Side-chain swaps in a minibinder against a DUF2958 protein

The target is a DUF2958 domain-containing protein from Streptomycetaceae, possibly one domain of a longer chain. Its site spans strands, loops and short helices, mixing aromatic and aliphatic side chains with acidic ones.

Target sequence: MRTRPPEIHRELRGHAFYPPEQDLAAIPPLYGTDHQPAENAIVHLRYVAPWGEWYITELDPDTGEAFGWAALGDDTTQGEWGYIDLPALESFASGPDQLVRRDLHHQPVPARDCLPHGRSR

Starting binder, 68 residues: SNAEIREAVLARLAASLRLHKKRRDERTSDEAGESMMEQTVGVLVKNGLTEDEARRAVRRVRDRVAAE

Folding the sequences together gives this model.
């Protein structure tokens, strides 16, 4: 049963916050990538705002609860793996500076190939 | 604006800490929670708070979530 709230800022954002249902269904559920090093997990979604960036490797499509890597501000060396509340990110909008946008050009790739710090090992 | 960014990052911290509390597994260790809070302090300071003000704001969020 889906408890994920409907998007509330789609018009202001100019695009859907979530990918099409087919693409959502392809993302591993929570704990679905837990059997391997995090750097090998596929990042299916990338989100960006002026105040942070988020890379998603697992998602419960019914709740919008996700797991992935997040970094706030300009210093990506402080990024960390953790749980990410996608509905909460979608809901932030006191103005255009806060909007979290889905990277519409992102292609699913291993975390080691797209995370800011992954290239440094 | 700076105030809008501060509001967003604190709201994001609260949402992340709620999930951390809910899941309580090795992937949400105390170190990950501390890292989230430190990142939040850094953004708050870059957006107008003193370090002391930022740390107080972050602790208030942590304590509020813990009490829920």
């Amino acid at each position: 049963m889906r408890t994920r709230p409907p998007e509330i800022h789609r018009e202001l954002r100019g695009h859907a916050f979530y990918p099409p249902e087919q693409d959502l269904a392809a993302i591993p559920p929570l704990y679905g990538t837990d059997h391997q090093p995090a750097e090998n997990a596929i990042v299916h979604l990338r989100y960006v705002a002026p105040w942070g960036e988020w890379y998603i490797t697992e998602l419960d499509p019914d709740t919008g609860e996700a797991f992935g890597w997040a970094a706030l501000g300009d210093d990506t060396t402080q990024g960390e793996w953790g749980y990410i509340d996608l509905p909460a990110l979608e809901s932030f909008a006191s103005g255009p500076d806060q909007l979290v946008r889905r990277d519409l050009h992102h292609q699913p790739v291993p975390a080691r190939d797209c995370l800011p710090h992954g290239r440094s090992r | 604006s700076n105030a809008e960014i501060r509001e967003a990052v604190l709201a994001r911290l609260a949402a992340s800490l709620r999930l951390h509390k809910k899941r309580r597994d090795e992937r949400t260790s105390d170190e990950a929670g501390e890292s989230m809070m430190e990142q939040t302090v850094g953004v708050l300071v870059k957006n107008g708070l003193t370090e002391d003000e930022a740390r107080r704001a972050v602790r208030r969020v942590r304590d509020r979530v813990a009490a829920e």

The binder's first helix runs from target Trp51 and Phe92 toward Glu65, the following loop lies by Tyr31 and Tyr83, and the second helix passes Leu72 and Gln78. All structures and binding effects here are computed predictions, not measurements.

1. R12F is predicted to bind better than the start. On the first helix, binder Arg12 lies against target Trp51, Leu72 and Phe92; Phe12 keeps these and adds Trp54 and Leu89. An aromatic ring probably suits this hydrophobic pocket better than a charge. This becomes the best design so far.

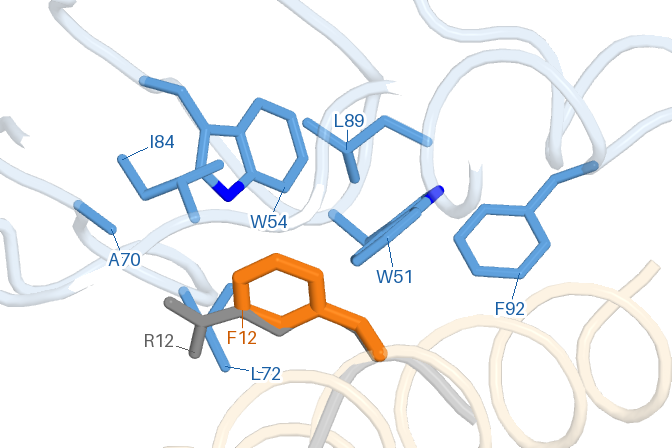
R12F by target Trp51, Trp54, Leu72, Leu89 and Phe92, with the old side chain gray, the new one orange and target residues blue. In every panel, a dashed line is a polar contact in that particular model; the discussion ignores those that don't recur across predictions.

2. V9A leaves predicted binding about level with the best design so far. Alanine, like valine, touches target Trp51, so the extra bulk at this first-helix position seems dispensable. Val9 stays.

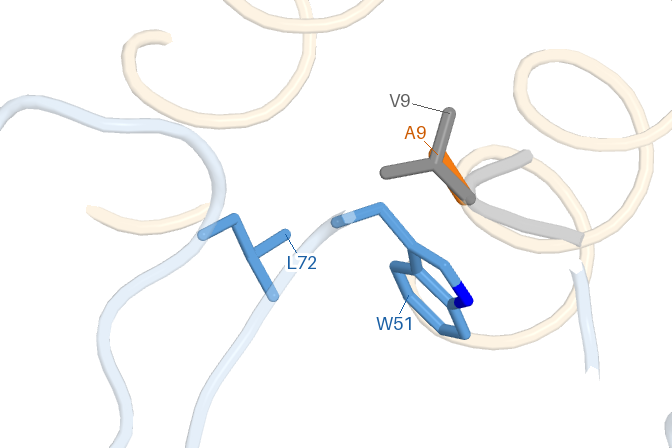
V9A beside target Trp51 and Leu72.

3. E7R/A15L/R27K is predicted to bind far worse and is dropped. On the first helix, Arg7 loses glutamate's hydrogen bond to target Gln98, and Leu15 meets Ala88 instead of Asp85. In the binder loop, Lys27 pairs with target Asp34 and Glu58, but lacks arginine's hydrogen bond to Tyr83 and sits near the like-charged Arg121. Any of the swaps could be responsible.

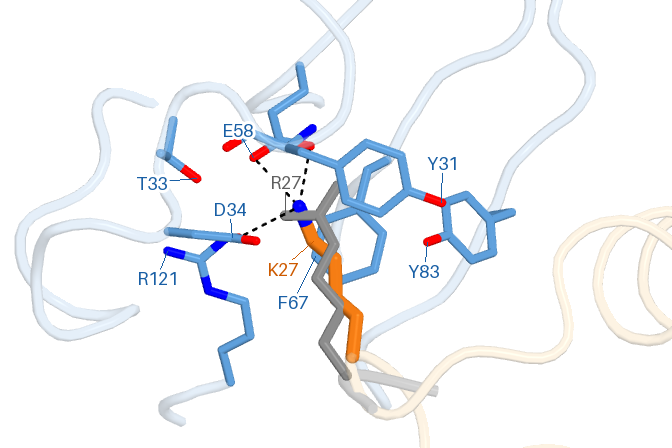
R27K among target Tyr31, Asp34, Glu58, Phe67, Tyr83 and Arg121.

4. F12L/R23L/R27K is also predicted to bind far worse, and is discarded. Binder Leu12 loses target Trp54, Leu72 and Phe92. Leu23, at the end of the first helix, rests on target Leu30 and Tyr83 but cannot keep the salt bridge to Glu65. Binder Lys27 pairs with Asp34 and Glu58 while leaving Tyr31 and Tyr83. With several regions disturbed, the cause is unresolved.

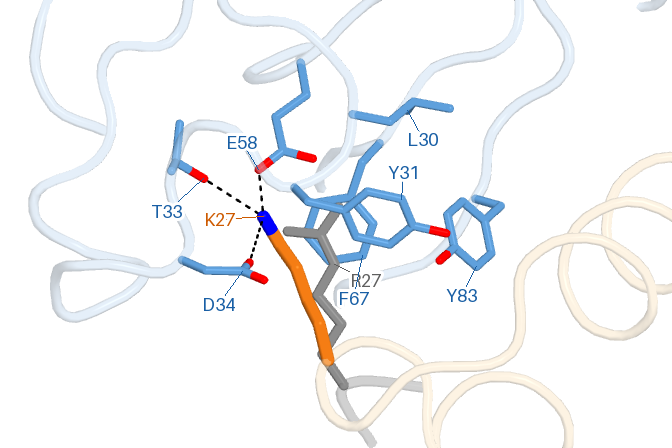
R27K near target Tyr31, Thr33, Asp34, Glu58, Phe67 and Tyr83.

5. With I5K/H20I/D25E, predicted binding is far worse, and the swaps are dropped. Beforehand, binder Ile5 packs against target Trp51 and Asp97, His20 grazes Gly82 and Tyr83, and the loop's Asp25 hydrogen-bonds to Tyr31 and Tyr83. The new complex cannot be placed reliably, so its contacts are unknown. A charge beside Trp51 or an overlong acid in the loop might be the trouble.

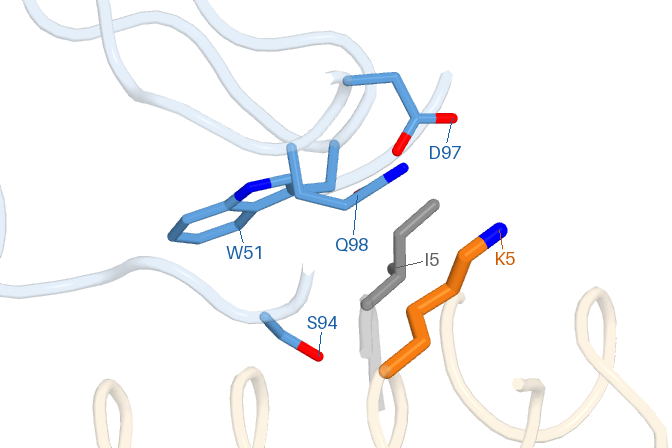
I5K with target Trp51, Ser94, Asp97 and Gln98.

6. L19H is predicted to bind worse. Binder Leu19, on the first helix, covers target Glu65, Tyr83, Ile84 and Asp85. Histidine gains a hydrogen bond to Glu65 but leaves Ile84 and Asp85, which suggests that nonpolar packing is worth more here. Leu19 is kept.

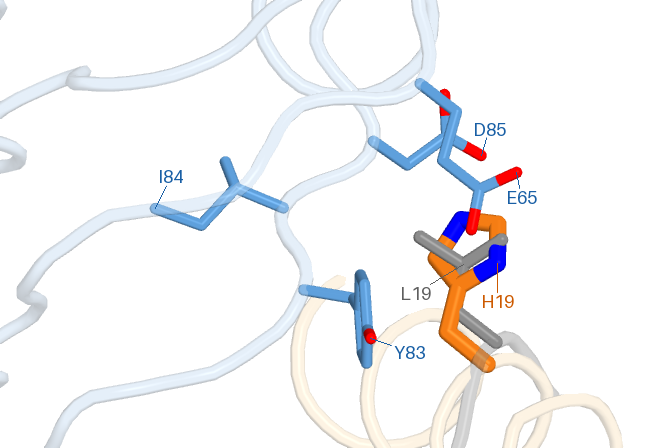
L19H against target Glu65, Tyr83, Ile84 and Asp85.

7. K22Y/R27M/Q39R binds worse in the prediction and is set aside. Tyr22 gives up the first helix's lysine salt bridge to target Glu65, and Met27 holds none of arginine's partners. On the second helix, Arg39 hydrogen-bonds to the backbone of target Ala70 instead of Leu72 and Gln78. Removing positive charges from beside acids is a plausible cause, though no swap is isolated.

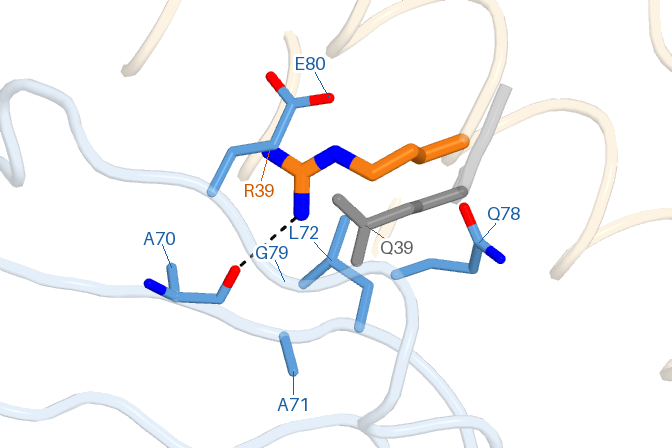
Q39R near target Ala70, Leu72, Gln78 and Glu80.

8. F12L alone is predicted to bind worse, so Phe12 stays. Leucine keeps target Trp51 and Leu89 and adds Ala88, but misses Trp54, Leu72 and Phe92. The pocket appears to need a ring's breadth as well as hydrophobicity. The drop is smaller than in design 4, implying that the other swaps there add to the cost.

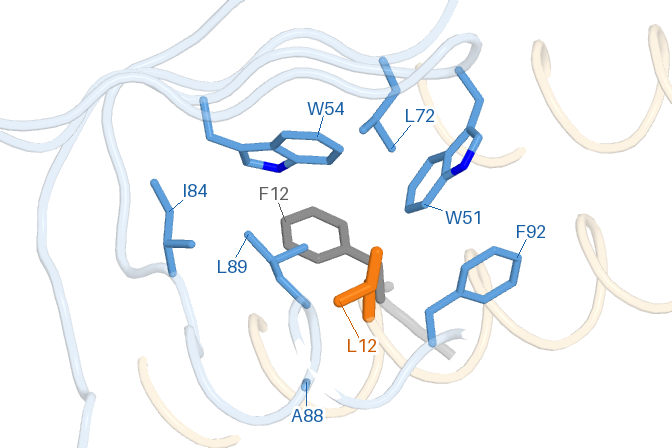
F12L among target Trp51, Trp54, Leu72, Ala88, Leu89 and Phe92.

9. R23K makes little difference to predicted binding and is not adopted. Lysine reproduces arginine's salt bridge to target Glu65 and its packing on Tyr83, so either long, positive side chain seems to serve.

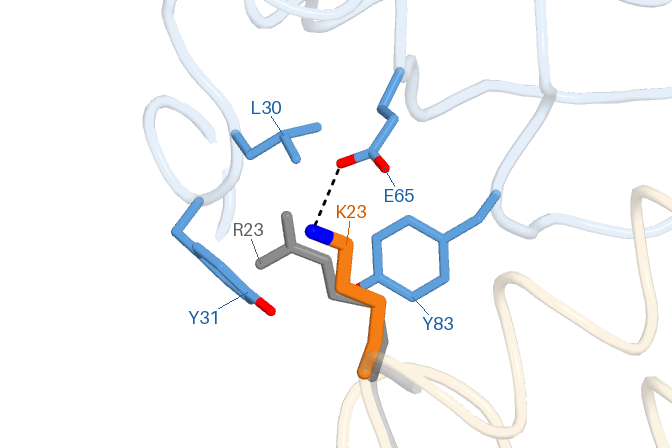
R23K by target Glu65 and Tyr83.

10. T40V is predicted to bind about the same. Both side chains only brush target Leu72 from the second helix, probably too lightly for a methyl in place of a hydroxyl to matter. Thr40 remains.

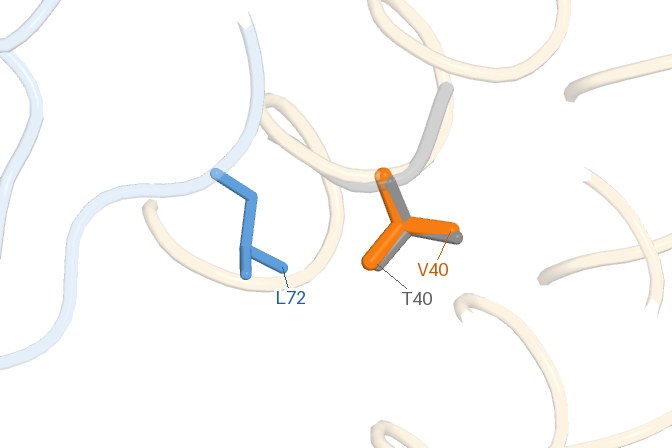
T40V beside target Leu72.

11. S16T/R23K/T50S is predicted to bind far better and becomes the best design so far. On the first helix, Thr16 skims target Tyr83 as serine does, and Lys23 keeps arginine's contacts; position 50, in a binder loop, has no lasting target contact either way. Elsewhere, binder Phe12 reaches Ile84, and Arg27 regains a salt bridge to Asp34 while trading its Tyr83 hydrogen bond for packing. These shifts hardly explain so large a gain. R23K alone is neutral, pointing to the other swaps or the combination.

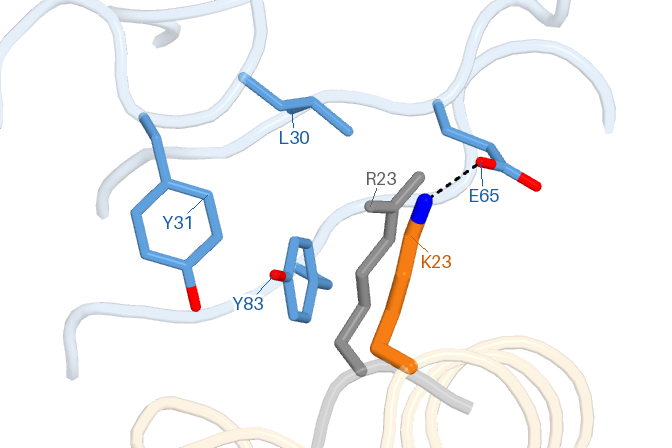
R23K with target Leu30, Tyr31, Glu65 and Tyr83.

12. S1D brings no clear change in predicted binding. The binder's first residue hydrogen-bonds to target Asp97 through its backbone, which either amino acid can supply. Ser1 is retained.

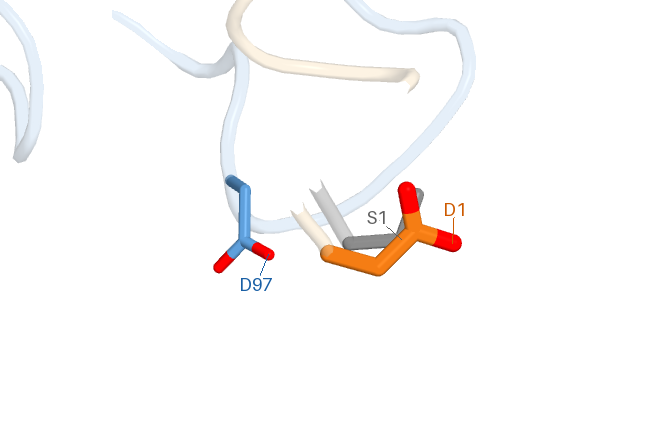
S1D next to target Asp97.

13. E4L/F12W/Q39K is predicted to bind about as well as the best design so far, which stands. On the first helix, Leu4 removes a negative charge near target Asp97 and keeps the backbone hydrogen bond to Gln98. Binder Trp12 retains all of phenylalanine's partners and adds Asp85 and Ala88. Binder Lys39 exchanges glutamine's hydrogen bonds for a salt bridge to Glu80. The pocket seems to accept a larger ring, though gains and losses may cancel.

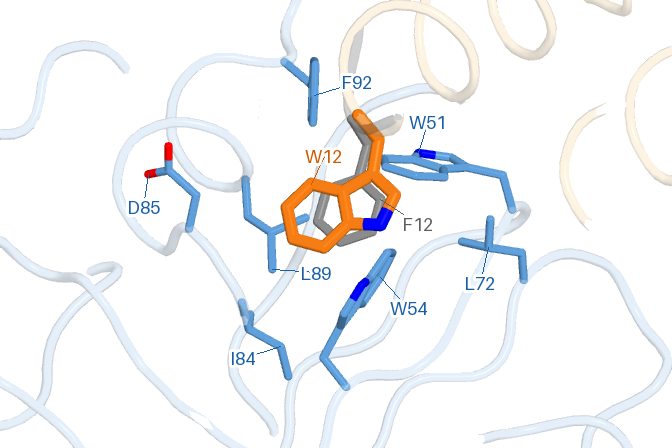
F12W among target Trp51, Trp54, Leu72, Ile84, Asp85, Leu89 and Phe92.

14. The prediction for E4T/D25G/R27E is worse binding, and it is not kept. Binder Thr4 still holds target Gln98, but the loop lets go: Gly25 loses the hydrogen bonds to Tyr31 and Tyr83, and Glu27 loses all of arginine's contacts. Target Asp34 and Glu58 would be expected to repel a glutamate, making the loop the likelier cause.

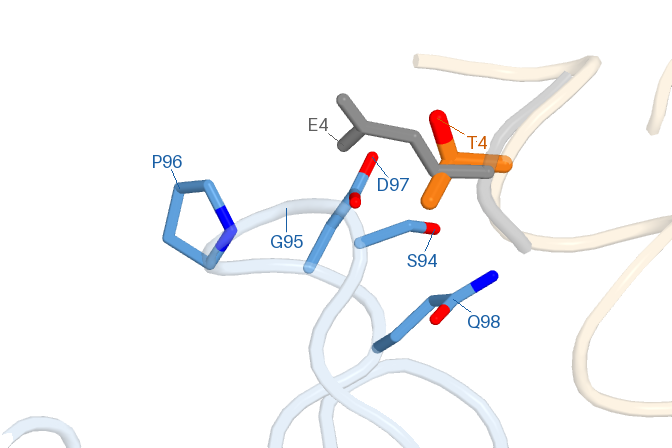
E4T near target Gly95, Asp97 and Gln98.

15. V9F/A11I/E26M is predicted to bind worse and is dropped. On the first helix, Phe9 adds target Phe92 to its Trp51 contact, while Ile11 loses alanine's touch on Phe92. In the loop, Met26 removes a like charge near target Asp34. The binder's N-terminal hydrogen bonds to Asp97 and Gln98 vanish, so added bulk may shift the helix, but the swaps cannot be separated.

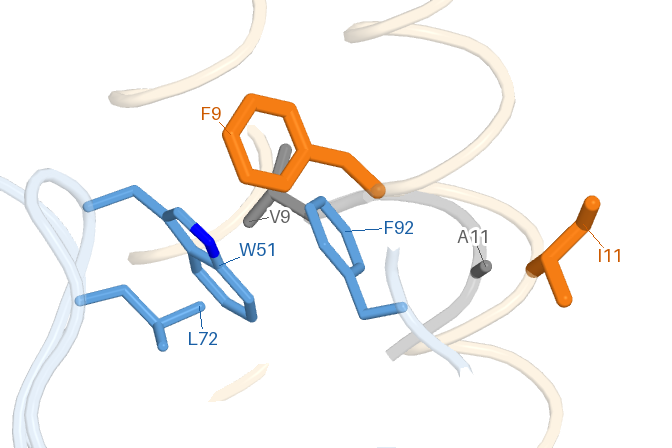
V9F and A11I by target Trp51, Leu72 and Phe92.

16. R27E/S35K/V43L comes out worse in predicted binding and is discarded. Binder Glu27 again loses the salt bridges to target Asp34 and Glu58 and the packing on Tyr31, Phe67 and Tyr83. On the second helix, Lys35 gains a salt bridge to target Glu80, and Leu43 moves from Leu72 to Trp51. The charge reversal, shared with design 14, is the main suspect.

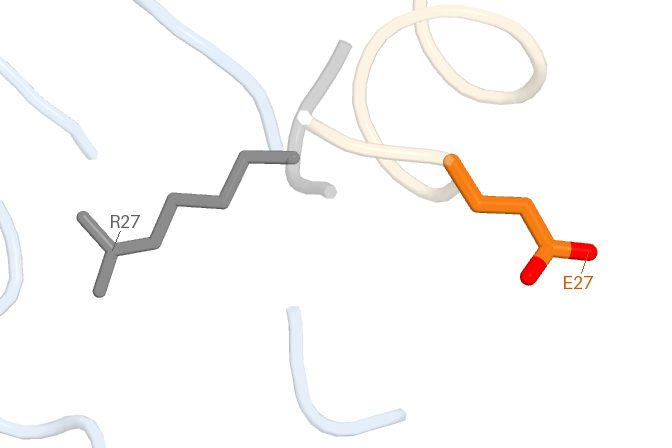
R27E, with the old binder laid onto the new pose and no target residue close enough to draw.

17. Q39H is predicted to bind about the same. Histidine keeps the hydrogen bond to the backbone of target Gln78 and replaces the one to Leu72 with one to Glu80, apparently an even trade. Gln39 stays.

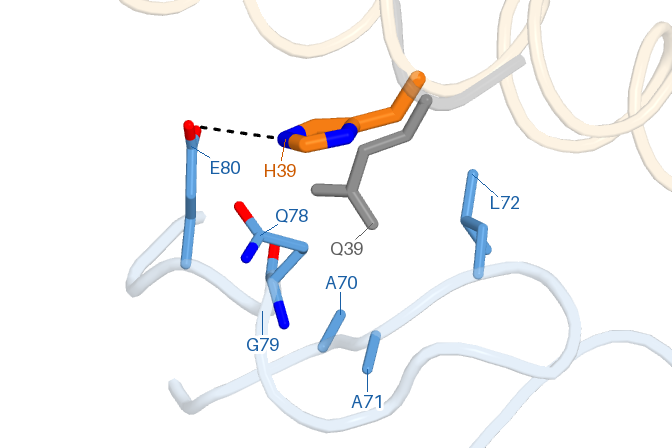
Q39H near target Leu72, Gln78 and Glu80.

The best design overall is design 11, which carries R12F/S16T/R23K/T50S. It is predicted to bind far better than the start, with a confidently modelled interface.

Final sequence: SNAEIREAVLAFLAATLRLHKKKRDERTSDEAGESMMEQTVGVLVKNGLSEDEARRAVRRVRDRVAAE

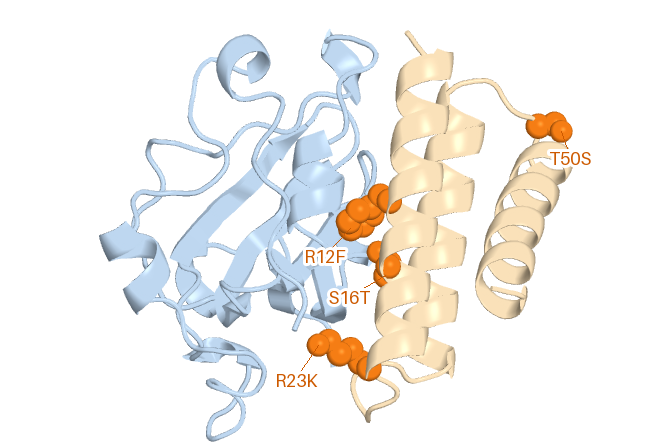
The final complex, with the target pale blue, the binder pale orange and side chains that differ from the start as orange spheres.

The predictions favor an aromatic ring at binder position 12, in the pocket of target Trp51, Trp54, Leu72, Leu89 and Phe92. Phenylalanine beats both arginine and leucine, and tryptophan appears tolerated. At position 19, against target Tyr83 and Asp85, they favor leucine over polar histidine.

In the binder loop, they favor keeping Arg27, which pairs with target Asp34 and Glu58 while lying on Tyr31, Phe67 and Tyr83, and Asp25, which hydrogen-bonds to both tyrosines. Every design replacing either fares worse, even with lysine at 27, although always alongside other swaps. Positive side chains at binder positions 22 and 23 suit target Glu65. Thr16 and Ser50 are worth keeping with Lys23, though their benefit is unexplained.

Binder positions 1, 9, 39 and 40 accept the single swaps tried. The predictions argue against shrinking the ring at 12 and, more tentatively, against an acid at 27, a charge at 5, or added bulk at 9 and 11 together.